User: The target is a HicB family antitoxin of a type II toxin-antitoxin system from Planctomycetota, possibly just one domain of it, and the binder is an antibody Fv.

Target sequence: MLAEAGRIASTYSYVVEPSEEAGGYFGRTLELPYVMGDGRTQEACIDSVREATICAIATMLERGESPPEGATSPRSEQVNIRLTAMERLRIDLEARRAGFRSVSDYIRTAALRGTD

Starting design: VH: EVQLVESGGGLVQPGGSLRLSCAASGLTSDFYQMSWVRQAPGKGLEWVSVFMVNGLTYNADSVKGRFTISRDNSKNTLYLQMNSLRAEDTAVYYCARQSLVVPFEVWGQGTTVTVSS VL: DIQMTQSPSSLSASVGDRVTITCRASQSVGNYLNWYQQKPGKAPKLLIYAASRLQSGVPSRFSGSGSGTDFTLTISSLQPEDFAIYYCQELKRPYRPGTFGPGTKVDIK

How does this design sit on the target?

Advisor: All structures and outcomes here are model predictions, not experimental findings. H: and L: mark the antibody's heavy and light chains, each numbered sequentially, and target residues have no prefix.

CDR-H2 lies along the strand carrying Asp38, hydrogen-bonding to it through the backbone, while H:Met52 and H:Leu56 cover Phe26 and its neighbours. CDR-H3 reaches a helix at Cys55 and Ala56. Residues from both chains surround Tyr34, in a target loop. Salt bridges join L:Arg93 to Glu17 and H:Lys64 to Glu21.

User: With that as the baseline, what does H:L56I + H:N59H do?

Advisor: Predicted affinity is lower. In CDR-H2, H:Leu56 rests against Ala22, Gly24, Phe26, Asp38 and Gly39, while H:Asn59 only grazes Glu21. The variant cannot be placed reliably, so its contacts are unknown. Isoleucine branches closer to the backbone and may fit leucine's spot poorly, but either mutation could be responsible.

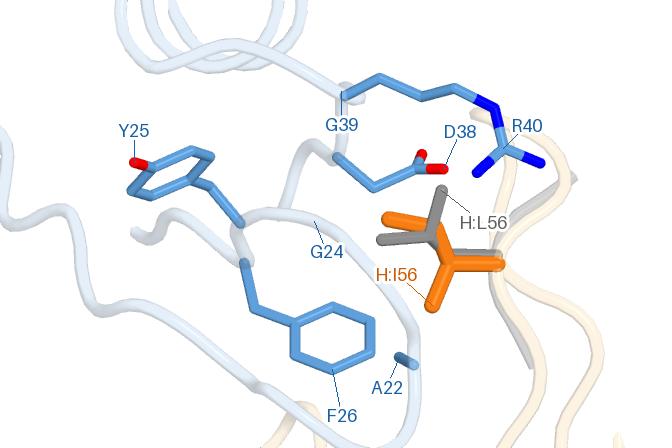
H:L56I laid onto the baseline pose near Gly24, Phe26 and Asp38, with the old side chain gray, the new one orange and target residues blue. Dashes in these pictures mark polar contacts in a single prediction; the text counts only contacts that most of the models share.

User: What about H:Y58K + H:V101I?

Advisor: This pair is predicted to impair binding. H:Tyr58 in CDR-H2 leans on Glu21, and H:Val101 in CDR-H3 meets Leu32 and Ala56. Lysine could in principle pair with the glutamate, and isoleucine adds just one carbon, but without a dependable pose the cause stays open.

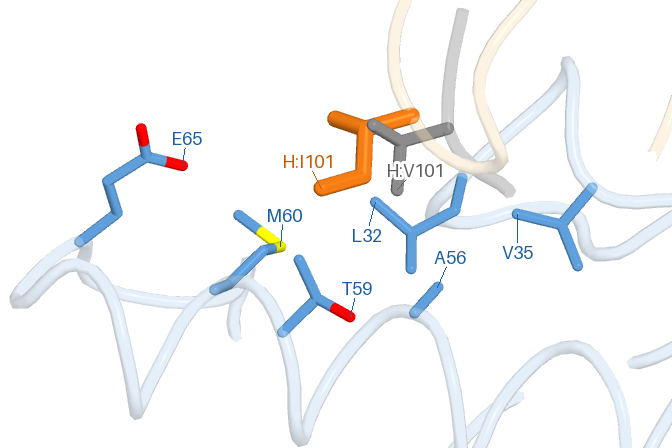
H:V101I with Leu32, Val35, Ala56 and Thr59.

User: And L:L91P + L:Y95F, both in CDR-L3?

Advisor: It is a predicted loss. L:Leu91 contacts Tyr34, and L:Tyr95 hydrogen-bonds to Glu17 while covering Phe26 and Met36. Proline restricts the backbone and phenylalanine lacks the hydroxyl. Either might matter, though the variant's position is too uncertain to tell.

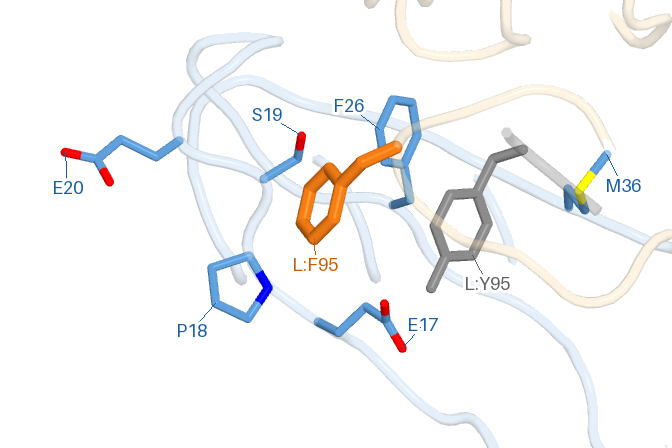
L:Y95F laid onto the baseline pose near Glu17, Phe26 and Met36.

User: How does L:K92L fare?

Advisor: It is predicted to bind more tightly and becomes the baseline. L:Lys92, in CDR-L3, has no stable contact with the target. The leucine brushes Arg28, and L:Tyr32 now lies against that arginine. Removing a positive charge near Arg28 may help the light chain settle there.

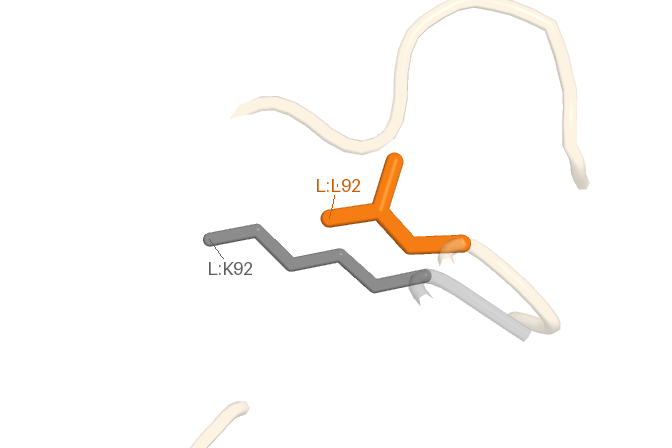
L:K92L, with no target residue near enough to be drawn.

User: What happens with L:S28G + L:N34Y in CDR-L1?

Advisor: The pair is inferior by the score. Position L:28 stays clear of the target. L:Asn34 hydrogen-bonds to the target's Tyr34, whereas the new tyrosine only presses against it. Contacts from L:Leu91 to Tyr34, H:Gln98 to Met36 and H:Phe31 to Ala52 disappear, so the larger ring may be crowding the interface.

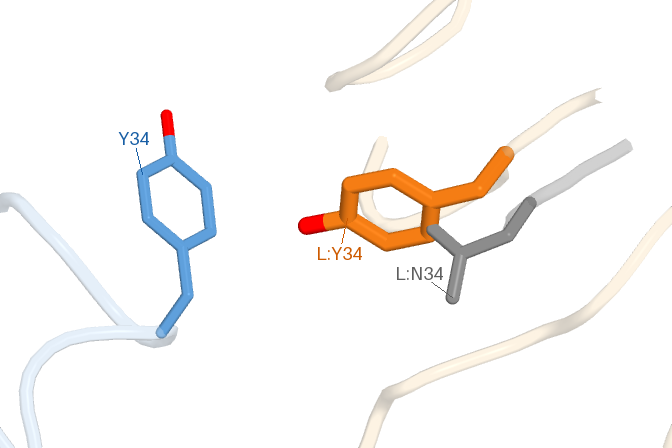
L:N34Y beside the target's Tyr34.

User: What does H:N54Y + L:L33F give?

Advisor: Predicted affinity falls. H:Asn54 in CDR-H2 hydrogen-bonds to Ser48 and to the backbone of Asp38. Tyrosine keeps its own backbone bond to Asp38 and reaches Glu51, but gives up those other bonds. In CDR-L1, L:Phe33 gains a backbone bond to Tyr34, which the leucine only skims, and elsewhere H:Gln98 leaves Met36. The compact amide may suit the strand better than a ring, though neither mutation is isolated.

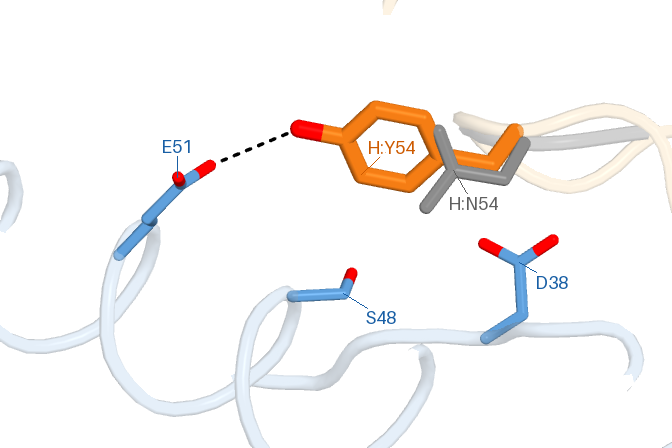
H:N54Y with Asp38, Ser48 and Glu51.

User: And L:Y95H alone?

Advisor: It is predicted to bind far more weakly. The baseline tyrosine hydrogen-bonds to Glu17 and spreads over Phe26, Gly27, Arg28 and Met36. A shorter, more polar ring may be a poor match for this partly hydrophobic patch, but no reliable pose is available to check that.

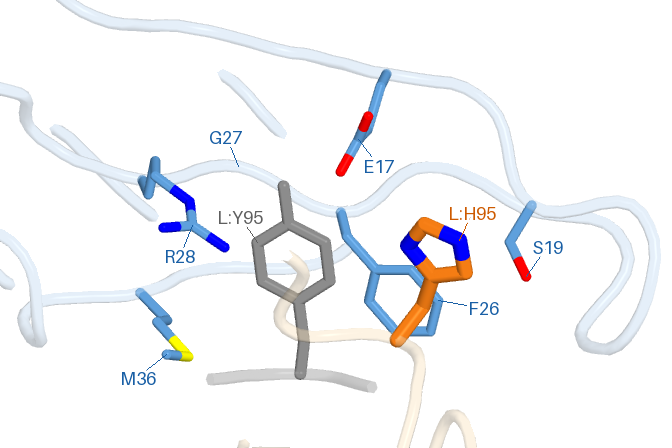
L:Y95H with Glu17, Phe26, Arg28 and Met36.

User: How about H:F104M + L:Y95G?

Advisor: This is a predicted gain, and both mutations join the baseline. Position H:104 in CDR-H3 makes no lasting target contact with either side chain. L:Gly95 gives up the tyrosine's bond to Glu17 and only brushes Phe26 and Met36. Meanwhile L:Pro94 gains Phe26 and Gly27, and H:Tyr58 meets Glu21, although H:Gln33 and H:Gln98 lose Met36. Glycine may let the loop lay its proline against the strand, but the methionine could also contribute indirectly.

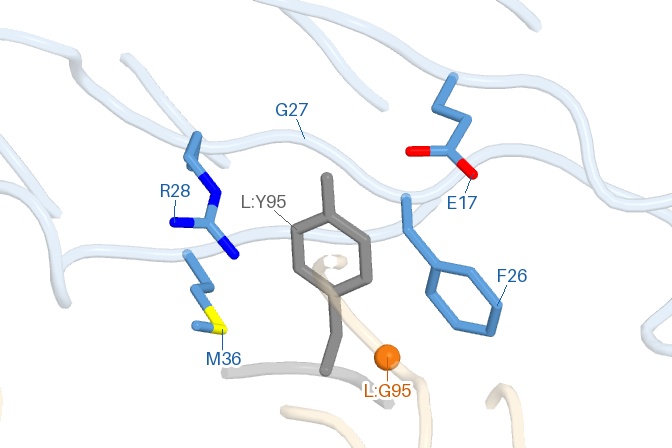
L:Y95G with Glu17, Phe26, Gly27 and Met36.

User: What comes of H:L56F + L:P94A?

Advisor: Predicted affinity is much lower. H:Phe56 keeps the leucine's partners and adds Ala22, yet H:Met52 loses Gly37 and H:Gly55 loses its backbone bond to Asp38. L:Ala94 retains Phe26 and Met36 but not the proline's contacts with Gly27 and Arg28. The bulkier ring may displace CDR-H2 while alanine loosens CDR-L3, and their shares cannot be separated.

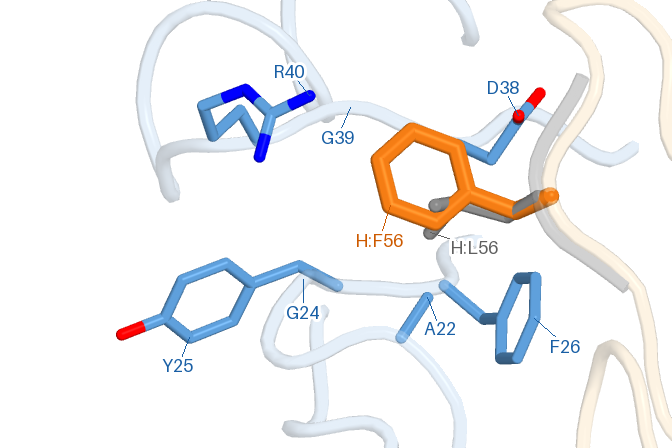
H:L56F with Ala22, Phe26, Asp38 and Arg40.

User: And H:M52F + H:G55R, both in CDR-H2?

Advisor: The variant is predicted to bind more weakly. H:Phe52 still touches Phe26 and Asp38 but misses Gly37, which the flexible methionine reaches. H:Arg55 keeps the backbone bond to Asp38 but brings a positive charge close to Arg40, so repulsion is plausible. The light chain also loses the L:Leu91 backbone bond to Arg28 and the L:Pro94 contact with Gly27.

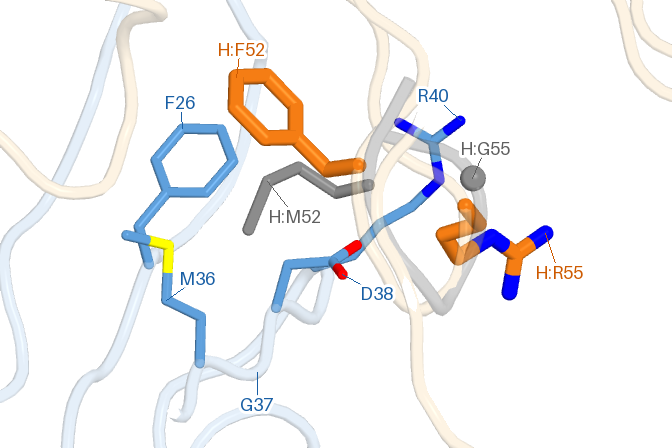
H:M52F + H:G55R with Phe26, Gly37, Asp38 and Arg40.

User: What does L:N34M + L:P94F do?

Advisor: It is predicted to impair binding. L:Met34 loses the asparagine's hydrogen bond to Tyr34, while L:Phe94 covers the same residues as proline. CDR-H3 rearranges: H:Leu100 trades Cys55 and Ala56 for Met36, H:Val101 picks up Ala56, and H:Gln98 loses its bond to the Tyr34 backbone. The missing polar contacts or the loss of proline's rigidity could account for the result.

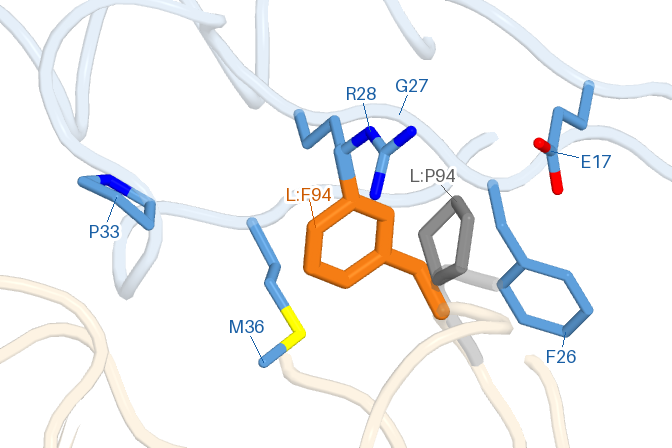
L:P94F with Phe26, Gly27, Arg28 and Met36.

User: How does L:R93V compare?

Advisor: Its predicted affinity is lower. L:Arg93 in CDR-L3 forms a salt bridge with Glu17, whereas the short, nonpolar valine merely grazes Arg28. As this is the only mutation, losing a polar partner for Glu17 is the likely cause.

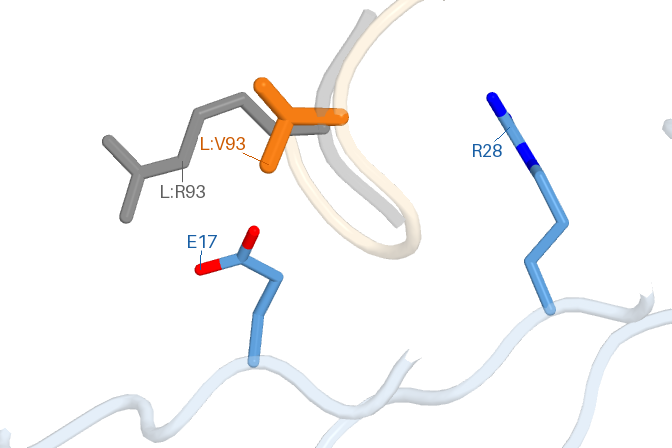
L:R93V with Glu17 and Arg28.

User: What about L:G30D + L:L91P?

Advisor: This round brings a predicted loss. Position L:30 in CDR-L1 stays off the target. L:Pro91 still contacts Tyr34, but the backbone bonds from L:91 and L:92 to Arg28 vanish, along with the L:Arg93 salt bridge. New contacts from L:Leu92 to Met36 and H:Val101 to Ala56 apparently do not compensate. Proline, with its constrained backbone and no amide hydrogen, may distort CDR-L3, though it never appears alone.

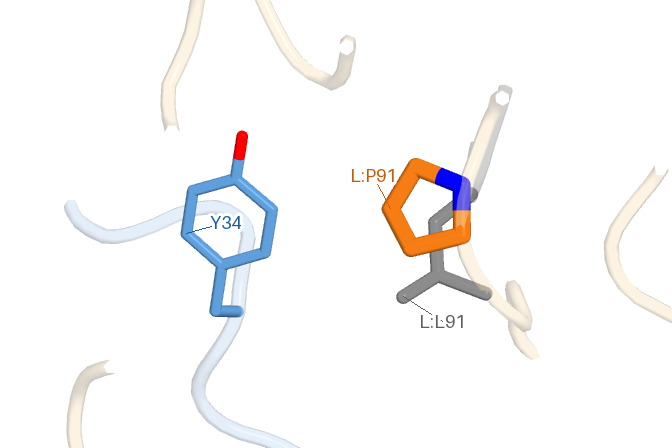
L:L91P beside Tyr34, with the old binder laid onto the new pose.

User: And L:G95A?

Advisor: It is inferior by the score. Alanine sits against Phe26, where glycine only skims Phe26 and Met36, so the contacts do not explain the drop. The loop may need a backbone shape that glycine adopts more easily.

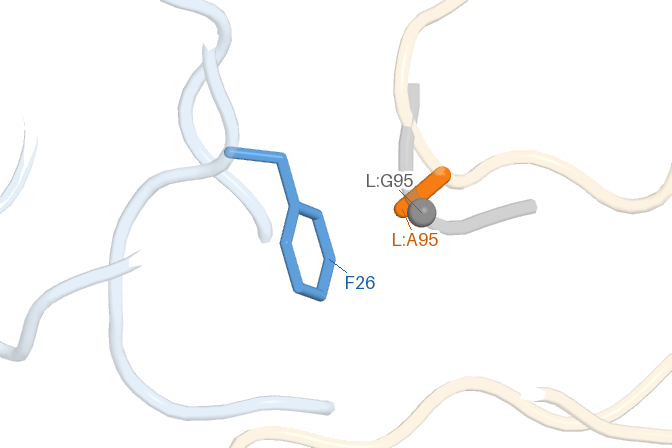
L:G95A beside Phe26.

User: What happens with L:R93H?

Advisor: Predicted affinity is about the same, and the baseline keeps arginine. Histidine replaces the salt bridge with a hydrogen bond and close contact to Glu17. Set beside the valine result, this suggests that Glu17 needs a polar partner, though not necessarily a full charge.

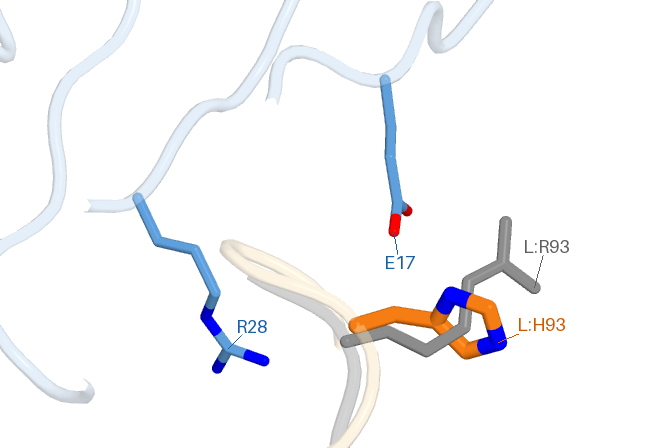
L:R93H with Glu17 and Arg28.

User: What does H:F31H + L:L91Y give?

Advisor: It is predicted to bind far more tightly, and both mutations enter the baseline. In CDR-H1, H:Phe31 has no stable contact, but histidine rests against Glu51 and Ala52, where a polar ring may better suit the acidic neighbour. L:Tyr91 keeps the backbone bond to Arg28 and loses the leucine's contact with Tyr34. H:Val101 takes over Cys55 and Ala56 as H:Leu100 moves to Met36, and H:Gln98 loses its bond to Tyr34. A similar shift accompanies L:N34M + L:P94F, so it is unlikely to explain the gain by itself. Neither mutation can take sole credit.

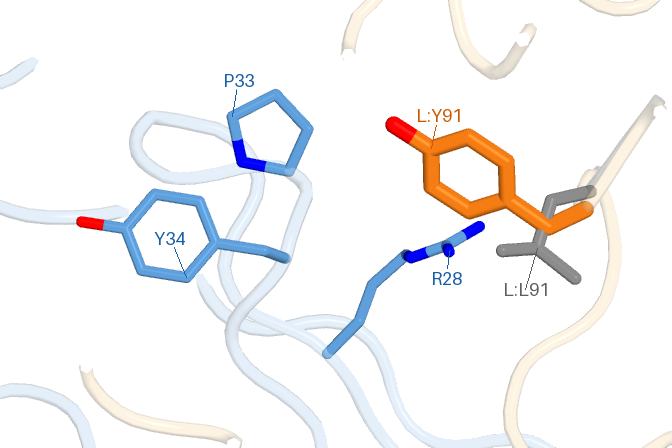
L:L91Y with Arg28, Pro33 and Tyr34.

User: And H:L56K?

Advisor: That is a large predicted loss. The leucine nestles among Ala22, Gly24, Tyr25, Phe26, Asp38 and Arg40, and the lysine variant has no trustworthy pose. A positive charge against Phe26 and near Arg40 is plausibly unfavourable. The earlier isoleucine and phenylalanine variants, though paired with other mutations, hint that shape matters too.

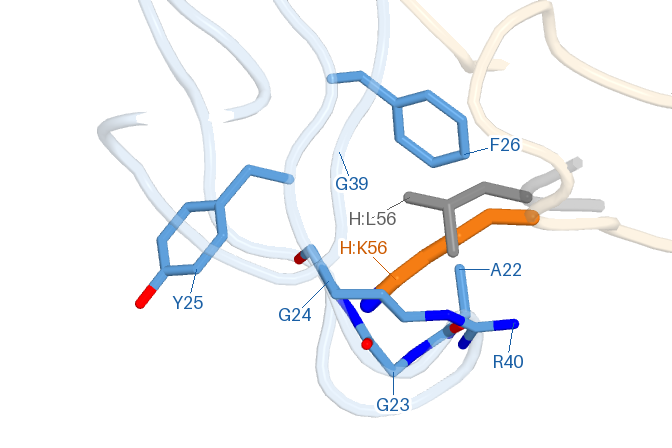
H:L56K laid onto the baseline pose near Tyr25, Phe26 and Arg40.

User: Which design comes out best overall?

Advisor: The one carrying H:F31H + H:F104M + L:L91Y + L:K92L + L:Y95G. Its predicted affinity is far higher than the starting design's, and its interface is modelled with confidence.

Final design: VH: EVQLVESGGGLVQPGGSLRLSCAASGLTSDHYQMSWVRQAPGKGLEWVSVFMVNGLTYNADSVKGRFTISRDNSKNTLYLQMNSLRAEDTAVYYCARQSLVVPMEVWGQGTTVTVSS VL: DIQMTQSPSSLSASVGDRVTITCRASQSVGNYLNWYQQKPGKAPKLLIYAASRLQSGVPSRFSGSGSGTDFTLTISSLQPEDFAIYYCQEYLRPGRPGTFGPGTKVDIK

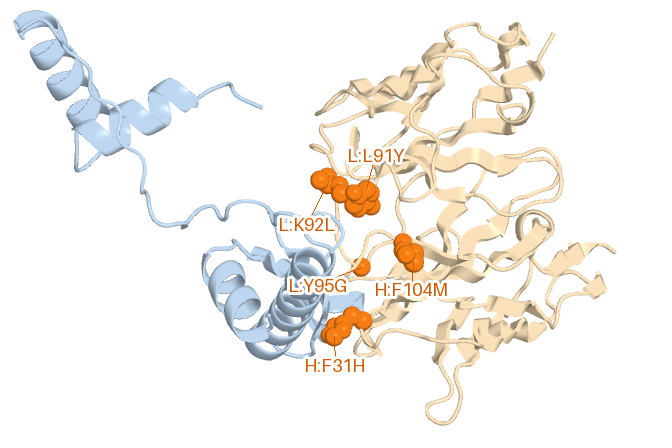
The whole final complex, with the target pale blue, the binder pale orange and side chains that differ from the start as orange spheres.

User: So what does this target want from a binder?

Advisor: The predictions favour a close fit to the strands around Phe26, Met36 and Asp38. In CDR-H2, that means flexible, nonpolar H:Met52, a compact hydrogen-bonding amide at H:54, glycine at H:55 and leucine at H:56. H:Tyr58 and H:Lys64 attend to Glu21.

In CDR-L3, they favour backbone bonds to Arg28 from L:Tyr91 and an uncharged L:Leu92, a polar partner for Glu17 at L:93, and L:Pro94 against the strand, followed by glycine. L:Arg96 also pairs with Glu17 in the final design. Along the helix, H:His31 meets Glu51 and Ala52, and the small hydrophobic H:Val101 and H:Val102 cover Cys55, Ala56 and Thr59. H:Pro103 and L:Tyr49 flank Tyr34.

The clearest things to avoid are lysine at H:56, valine at L:93, and histidine or alanine at L:95. Paired mutations also argue, less firmly, against proline at L:91, replacing L:Asn34 or L:Pro94, bulky rings at H:52, H:54 and H:56, and a positive charge at H:55 beside Arg40.